An arginine stands on a helix, among other arginines and beside a leucine, in the YgjP-like metallopeptidase domain-containing protein from the Parcubacteria group, the target of this 124-residue nanobody. All structures and effects on binding are computed, not measured.

Target sequence: MSKHYRAHKERARGYVKERVETLSAVYGFQYGRIAIRNTKRSWGSCSELGNLNFNYKIVFLPDSLAEYIIVHELCHLREFNHSTRFWKHVESIIPDWKERRRALKRLERLPARVLYCSKEN

Starting binder: QVQLVESVGGLVQPGDSLRLSCAASGPTSIILVMAWFRQVPGKEREFVSHIFDNGFPNYADSVEGRFTISRDSAKRTVYLQMNTLAPEDTAAYYCAALFFSPDSEEDDDPFDSWGQGTLVTVSS

This is the structural model for those sequences.
């Protein structure tokens, strides 16, 4: 476990947990466990059992993009695939989701060191 | 079209400090990231620091602990406080911005706008 990941993992857990709890109370999501990960290829995932996973680096993103990631994974509790119905759920919570997704993709084009603010030791 | 204007740089001695600023002017656009890069003649432009709109900063390894980036959202301005300057910090420093909703979809450059650059010279 990297020193950077260890240093920020619990802050990331608190950040994500607070937002998932708030959104779930408002929109009626039923979720399983929340886990914090250090992955290279994804910001989050949702299992078929409703377990939510989030990259710890989410805490270094602007809040609007972090919110989009969290809502995206929560909406998988309703629609497993990226169907039209899935995006309708996302849109009902985040009407500007297309702009947020596009901005996030543009941020991902920055060098990894710049985007994720860390070099693994 | 948003314009970025850097402050005047300077000639300083090793160990000195210098503060740069970069102000965005023109049409109001949401600025997602403001960043500093630098370039030594004959070399590629290198990342120095950036700051997200939520205030979280990131630094290149070469400047971490010596440089501090900050922002003033009301003035749409980013600052770079450069402490403990050394000859290897000599470069042209450029400000850059990435917008939430850019005008163009065609862009080979991750940043939407760049300043003209300002020279910082640390005597050897």
């Amino acid at each position: 476990m990297s020193k950077h990941y260890r240093a920020h993992k619990e802050r990331a857990r608190g950040y994500v947990k607070e937002r998932v709890e708030t959104l779930s109370a408002v929109y009626g999501f039923q979720y399983g466990r929340i886990a914090i990960r250090n992955t290279k290829r994804s910001w989050g995932s949702c299992s078929e059992l409703g377990n939510l996973n989030f990259n710890y680096k989410i805490v270094f993103l602007p809040d609007s993009l972090a919110e989009y990631i969290i809502v995206h994974e929560l909406c998988h509790l309703r629609e497993f695939n990226h169907s039209t119905r899935f995006w309708k759920h996302v849109e009902s919570i985040i009407p500007d989701w297309k702009e947020r997704r596009r901005a996030l993709k543009r941020l991902e084009r920055l060098p990894a060191r710049v985007l994720y603010c860390s070099k693994e030791n | 079209q948003v314009q970025l204007v850097e402050s005047v740089g300077g000639l300083v001695q090793p160990g000195d400090s210098l503060r740069l600023s970069c102000a965005a002017s023109g049409p109001t656009s949401i600025i997602l990231v403001m960043a500093w890069f630098r370039q030594v003649p004959g070399k590629e432009r290198e990342f120095v620091s950036h700051i997200f709109d939520n205030g979280f900063p990131n630094y290149a390894d070469s400047v971490e602990g010596r440089f501090t980036i900050s922002r003033d959202s009301a003035k749409r301005t980013v600052y770079l406080q450069m402490n403990t300057l050394a000859p290897e910090d000599t470069a042209a420093y450029y400000c850059a911005a990435l917008f939430f909703s850019p005008d163009s979809e065609e862009d080979d450059d991750p940043f939407d706008s760049w300043g003209q650059g300002t020279l910082v010279t640390v005597s050897s």

Numbering runs sequentially along each chain and follows no antibody scheme. Each trial edits the parent sequence, meaning the best design so far.

With F56D/N58M in CDR2, the binder may well bind the target less avidly. Neither the starting design nor the variant can be placed reliably on the target, so contacts cannot explain the difference. Both edits are dropped.

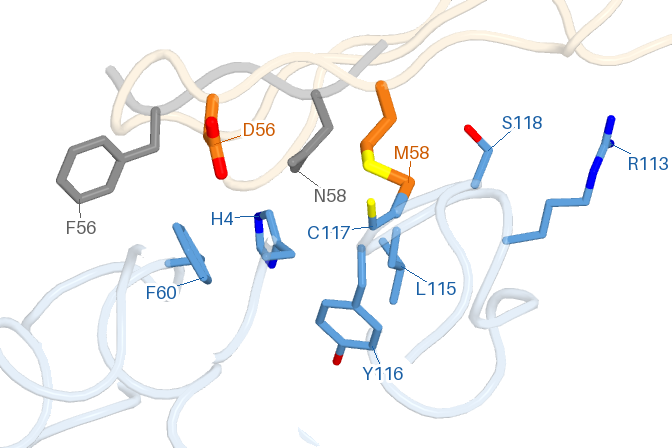
F56D/N58M is shown with old side chains gray, new ones orange and target residues, including Phe60, Arg113 and Tyr116, blue. Only one of the repeated predictions is pictured each time, with dashes for its possible hydrogen bonds; the text counts only contacts that most of the models share.

The predicted affinity of the L98M/E105D variant comes out far ahead of the parent sequence. A defined binding mode appears, with CDR3 against a target helix: binder Met98 rests on target Ala103, Arg106 and Leu107, while binder Asp105 forms a salt bridge with target Arg102. Flexible methionine may fit this surface better than branched leucine, and the shorter acid may place its charge better, but their contributions cannot be separated. Both are carried forward.

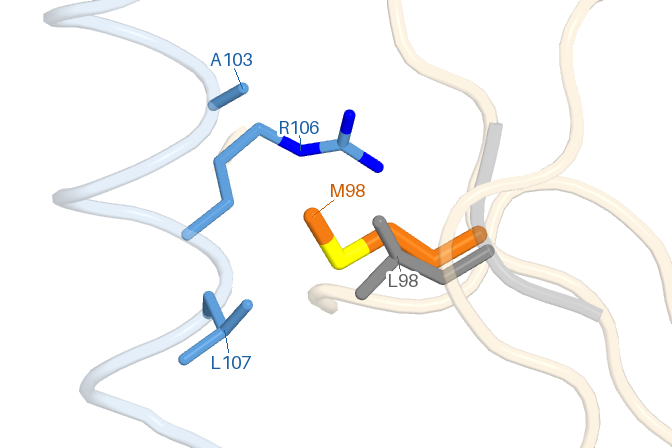
L98M is shown with target Ala103, Arg106 and Leu107.

Engineered into the parent sequence, L32D/D107S is predicted to loosen binding. In CDR1, Leu32 lies against target Pro62, whereas Asp32 finds no lasting partner, plausibly because a charge suits that nonpolar ring poorly. Binder Ser107 keeps the backbone hydrogen bond to target Arg109. The binder also shifts: its Asn54 loses a hydrogen bond to target Leu61, and its Phe100 moves from target Glu99 and Arg100 to Leu107. Neither edit is kept.

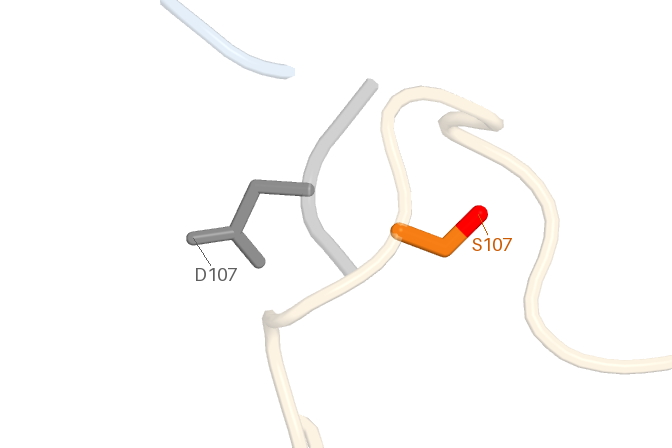
D107S is shown with the old binder laid onto the new pose.

Computationally, the binder carrying F52I/P102W binds less favorably than the parent sequence. In CDR2, Phe52 spans target Phe60, Pro62, Leu107, Leu110 and Leu115; the smaller isoleucine reaches only Phe60, Leu61 and Pro62. Binder Pro102 leans on target Arg106, but tryptophan makes no stable contact. The pose shifts, and binder Asp53 gains a hydrogen bond to the backbone of target Asp63 while bringing like charges together. Either edit could be responsible, and both are discarded.

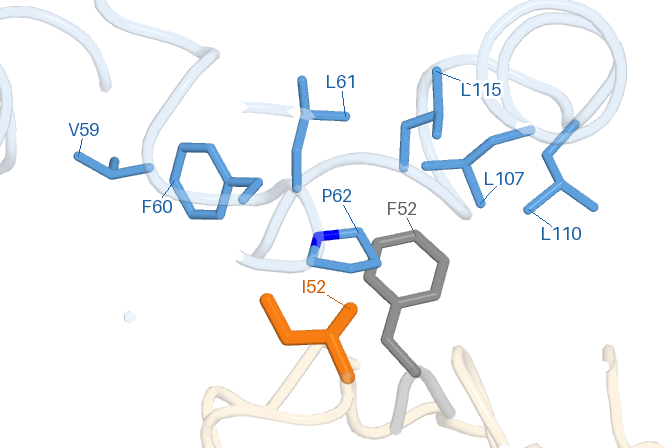
F52I is shown with target Phe60, Leu61, Pro62, Leu107, Leu110 and Leu115.

F52L/N58P/P102I is likely a major setback. The variant has no dependable pose, so its contacts cannot be read. It again replaces binder Phe52 and Pro102, and proline may distort the backbone where binder Asn58 grazes target Ala112 and Val114. The parent sequence stands.

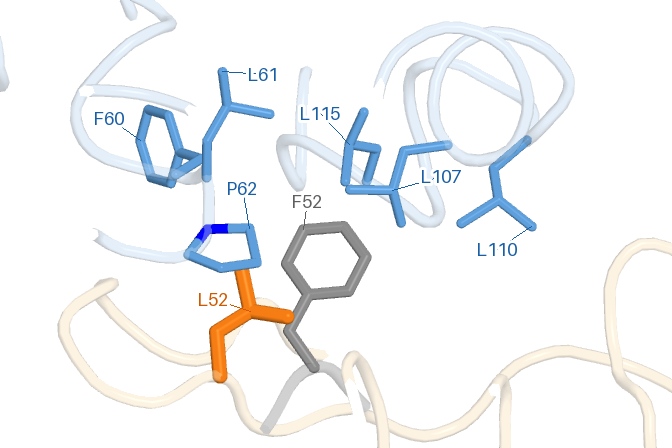
F52L is shown with target Phe60, Pro62, Leu107, Leu110 and Leu115.

Against the parent sequence, F56Y/F100L/D107E likely ties on binding. Binder Tyr56 covers target Phe60 as phenylalanine does. Binder Leu100 retains target Arg100 but gives up Glu99 and Ala103, and binder Glu107 only brushes target Arg109. New contacts may compensate: binder Leu32 meets target Leu65, and binder Ser101 hydrogen-bonds to target Glu99. The edits are not adopted.

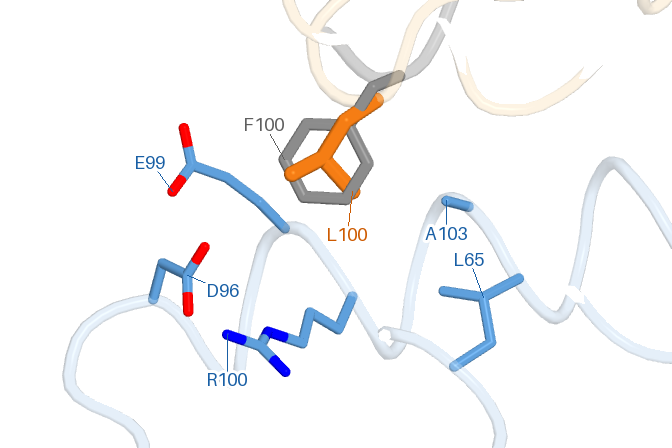
F100L is shown with target Leu65, Glu99, Arg100 and Ala103.

With D112W, the binder may well bind far less avidly. Asp112 in CDR3 forms a salt bridge with target Arg106, and with tryptophan there the binder has no credible placement. This single edit suggests that the charge pair is an anchor, although the bulky ring may also interfere. Aspartate stays.

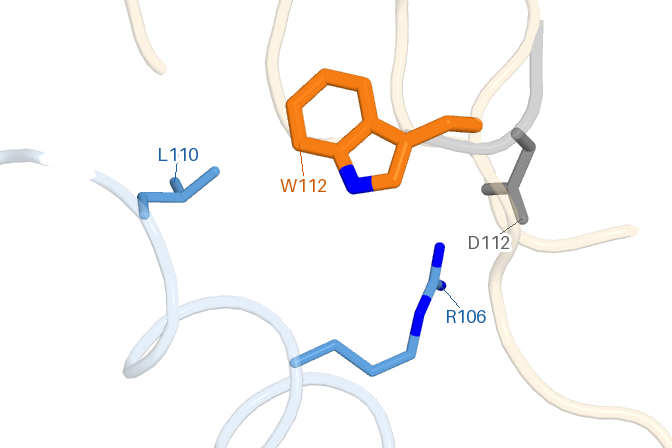
D112W is laid onto the earlier pose, beside target Arg106 and Leu110.

The computed affinity of the N54I variant falls far behind the parent sequence. Asn54 in CDR2 hydrogen-bonds to the backbone of target Leu61, which an isoleucine side chain cannot do, and the pose becomes uncertain. This target loop appears to need a small polar partner, and asparagine is retained.

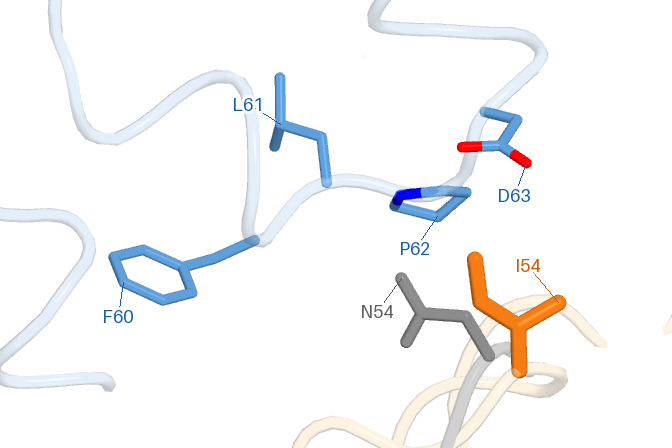
N54I is laid onto the earlier pose, beside target Phe60, Leu61, Pro62 and Asp63.

Introduced into the parent sequence, F100Y/D108M is expected to preserve binding. Binder Tyr100 stays on target Glu99 and Arg100, trading contact with Ala103 for a hydrogen bond to target Asp96. Binder Met108 lies along target Arg109 and makes a backbone hydrogen bond to it, where aspartate hardly reaches. The added bonds bring no evident gain, perhaps because they replace bonds to water. Neither edit is taken up.

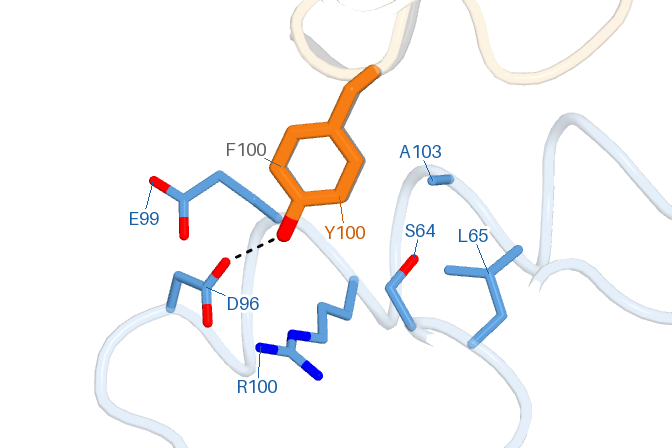
F100Y is shown with target Asp96, Glu99, Arg100 and Ala103.

In the model, the binder carrying N58E/S101T/D103S binds more favorably than the parent sequence. Binder Glu58 settles against target Ala112 and Val114, which the shorter asparagine only skims. Binder position 101 loses its faint contact with target Glu99, and position 103 has no steady partner before or after. Glutamate's longer reach is a plausible cause, though it is not tested alone. All three edits are carried forward.

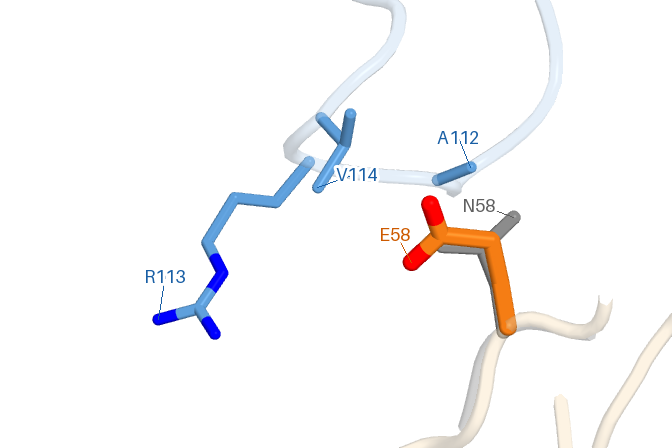
N58E is shown with target Ala112, Arg113 and Val114.

F111Y is likely an improvement. Either ring at this CDR3 position sits on target Leu110, and the visible change lies elsewhere: binder Glu58 gains hydrogen bonds to the backbone of target Arg113 and Val114. The hydroxyl may therefore act indirectly, by adjusting how the binder sits. The edit joins the parent sequence.

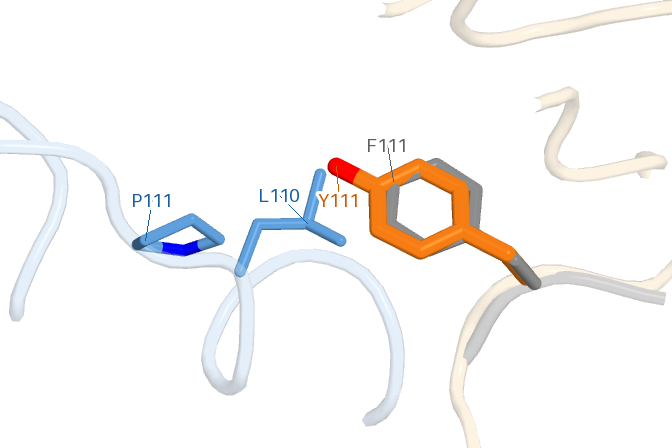
F111Y is shown with target Leu110 and Pro111.

Against the parent sequence, F99L/P102N likely loses on binding. Binder position 99 keeps its backbone hydrogen bond to target Arg106. Binder Asn102 hydrogen-bonds to target Glu99 but abandons proline's contacts with Arg102 and Arg106, and binder Glu58 loses its bond to target Arg113. Proline's rigidity may help hold CDR3 against the helix, though losing the binder's Phe99 ring could also matter. Both edits are dropped.

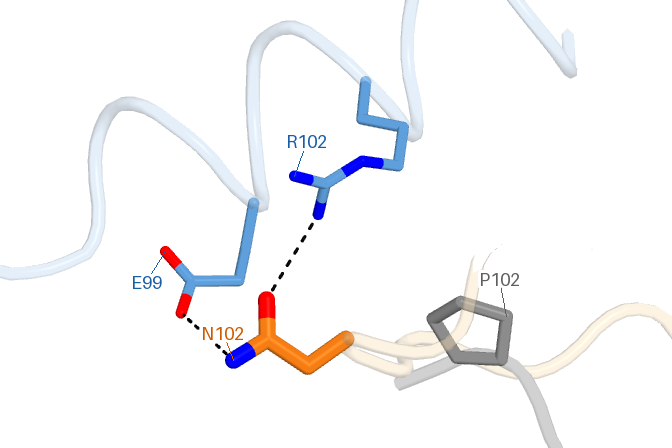
P102N is shown with target Glu99 and Arg102, with the old binder laid onto the new pose.

With F56Y/E58Y, the binder may well hold the target less tightly. Binder Tyr56 remains on target Phe60, while binder Tyr58 extends over target Val114, Tyr116 and Cys117 without glutamate's hydrogen bonds. Binder Phe47, His50 and Asn54 also lose interactions with target Pro111, Leu110 and Phe60, respectively. The new contacts apparently fail to repay these losses, and the parent sequence is unchanged.

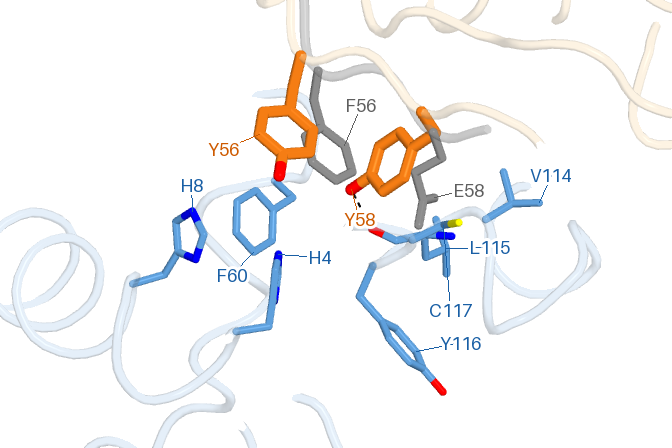
F56Y/E58Y is shown with target Phe60, Val114, Tyr116 and Cys117.

The modelled affinity of the F99M/Y111M variant comes out behind the parent sequence. The backbone bond from binder position 99 to target Arg106 again survives, but binder Met111 scarcely reaches target Leu110, and binder Asn54 loses its bond to target Phe60. A broad ring probably covers that leucine better than a thin chain does. Neither edit is kept.

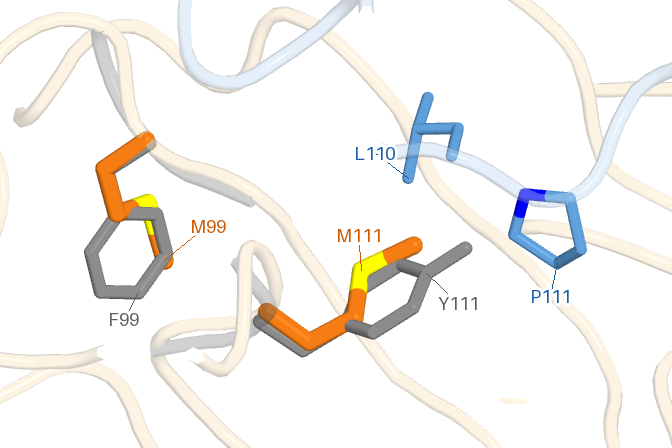
F99M/Y111M is shown with target Leu110 and Pro111.

Built into the parent sequence, F56Y/M98L/P102V is predicted to weaken binding. Binder Tyr56 adds contact with target Val114, and binder Val102 keeps proline's partners. Binder Leu98, however, retains target Arg106 and Leu110 but loses Leu107, and binder Phe100 leaves target Ala103. This fits a preference for methionine's reach without proving it. The edits are set aside.

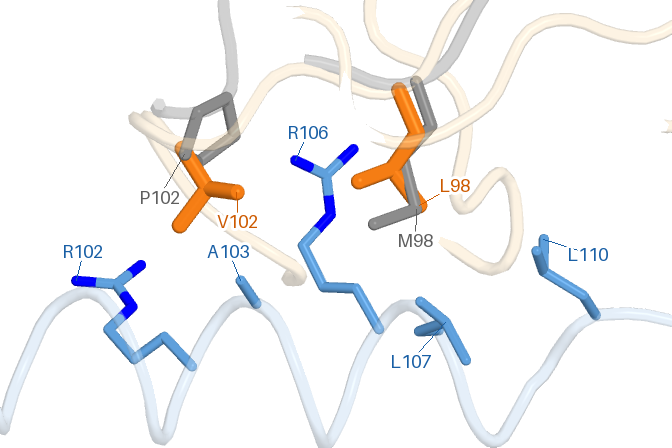
M98L/P102V is shown with target Arg102, Ala103, Arg106, Leu107 and Leu110.

By computation, the binder carrying S29N/M34V compares favorably with the parent sequence. Neither CDR1 position touches the target consistently, before or after, so contacts do not explain the gain; an effect on loop shape is possible. Both edits are kept.

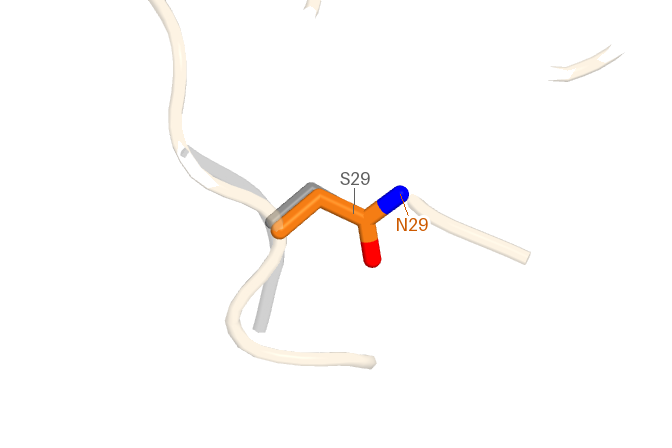
S29N is shown with no target residue near enough to draw.

The best design overall carries S29N/M34V/N58E/L98M/S101T/D103S/E105D/F111Y. It has a confidently modelled interface and is predicted to bind far better than the start.

Final binder: QVQLVESVGGLVQPGDSLRLSCAASGPTNIILVVAWFRQVPGKEREFVSHIFDNGFPEYADSVEGRFTISRDSAKRTVYLQMNTLAPEDTAAYYCAAMFFTPSSDEDDDPYDSWGQGTLVTVSS

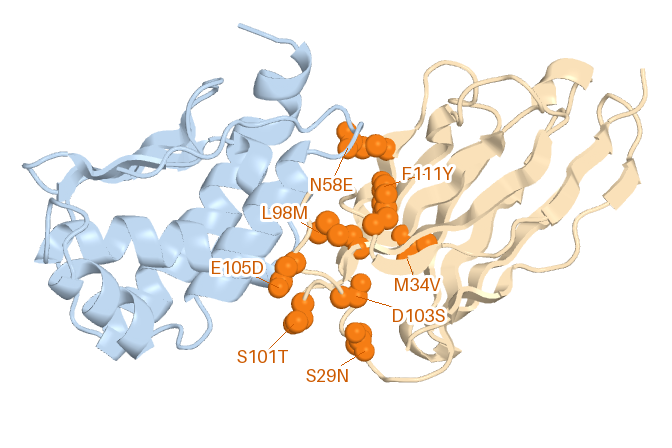
The final complex is shown with the target pale blue, the binder pale orange and side chains that differ from the start as orange spheres.

The predictions favor a binder that engages both the target's arginine-rich helix and the neighboring hydrophobic loops. At the helix, they favor an acid at binder position 112 to pair with target Arg106, which also receives backbone hydrogen bonds from binder Phe99 and Pro110. The binder's flexible Met98 and compact Pro102 supply nonpolar contact, and its Asp107 pairs with target Arg109. Binder position 100 appears more tolerant, accepting leucine or tyrosine alongside other edits.

At the loops, the favored binder has aromatic rings at 52 and 56 around target Phe60, and tyrosine at 111 over target Leu110. Its polar side chains meet the target's backbone: Asn54 at target Phe60 and Leu61, and Glu58 at target Arg113 and Val114. The predictions argue most directly against hydrophobic replacements for binder Asn54 or Asp112. Less certainly, because the edits come in groups, they also disfavor a charge at binder position 32, aliphatic side chains at 52 or 111, tyrosine at 58 and loss of proline at 102.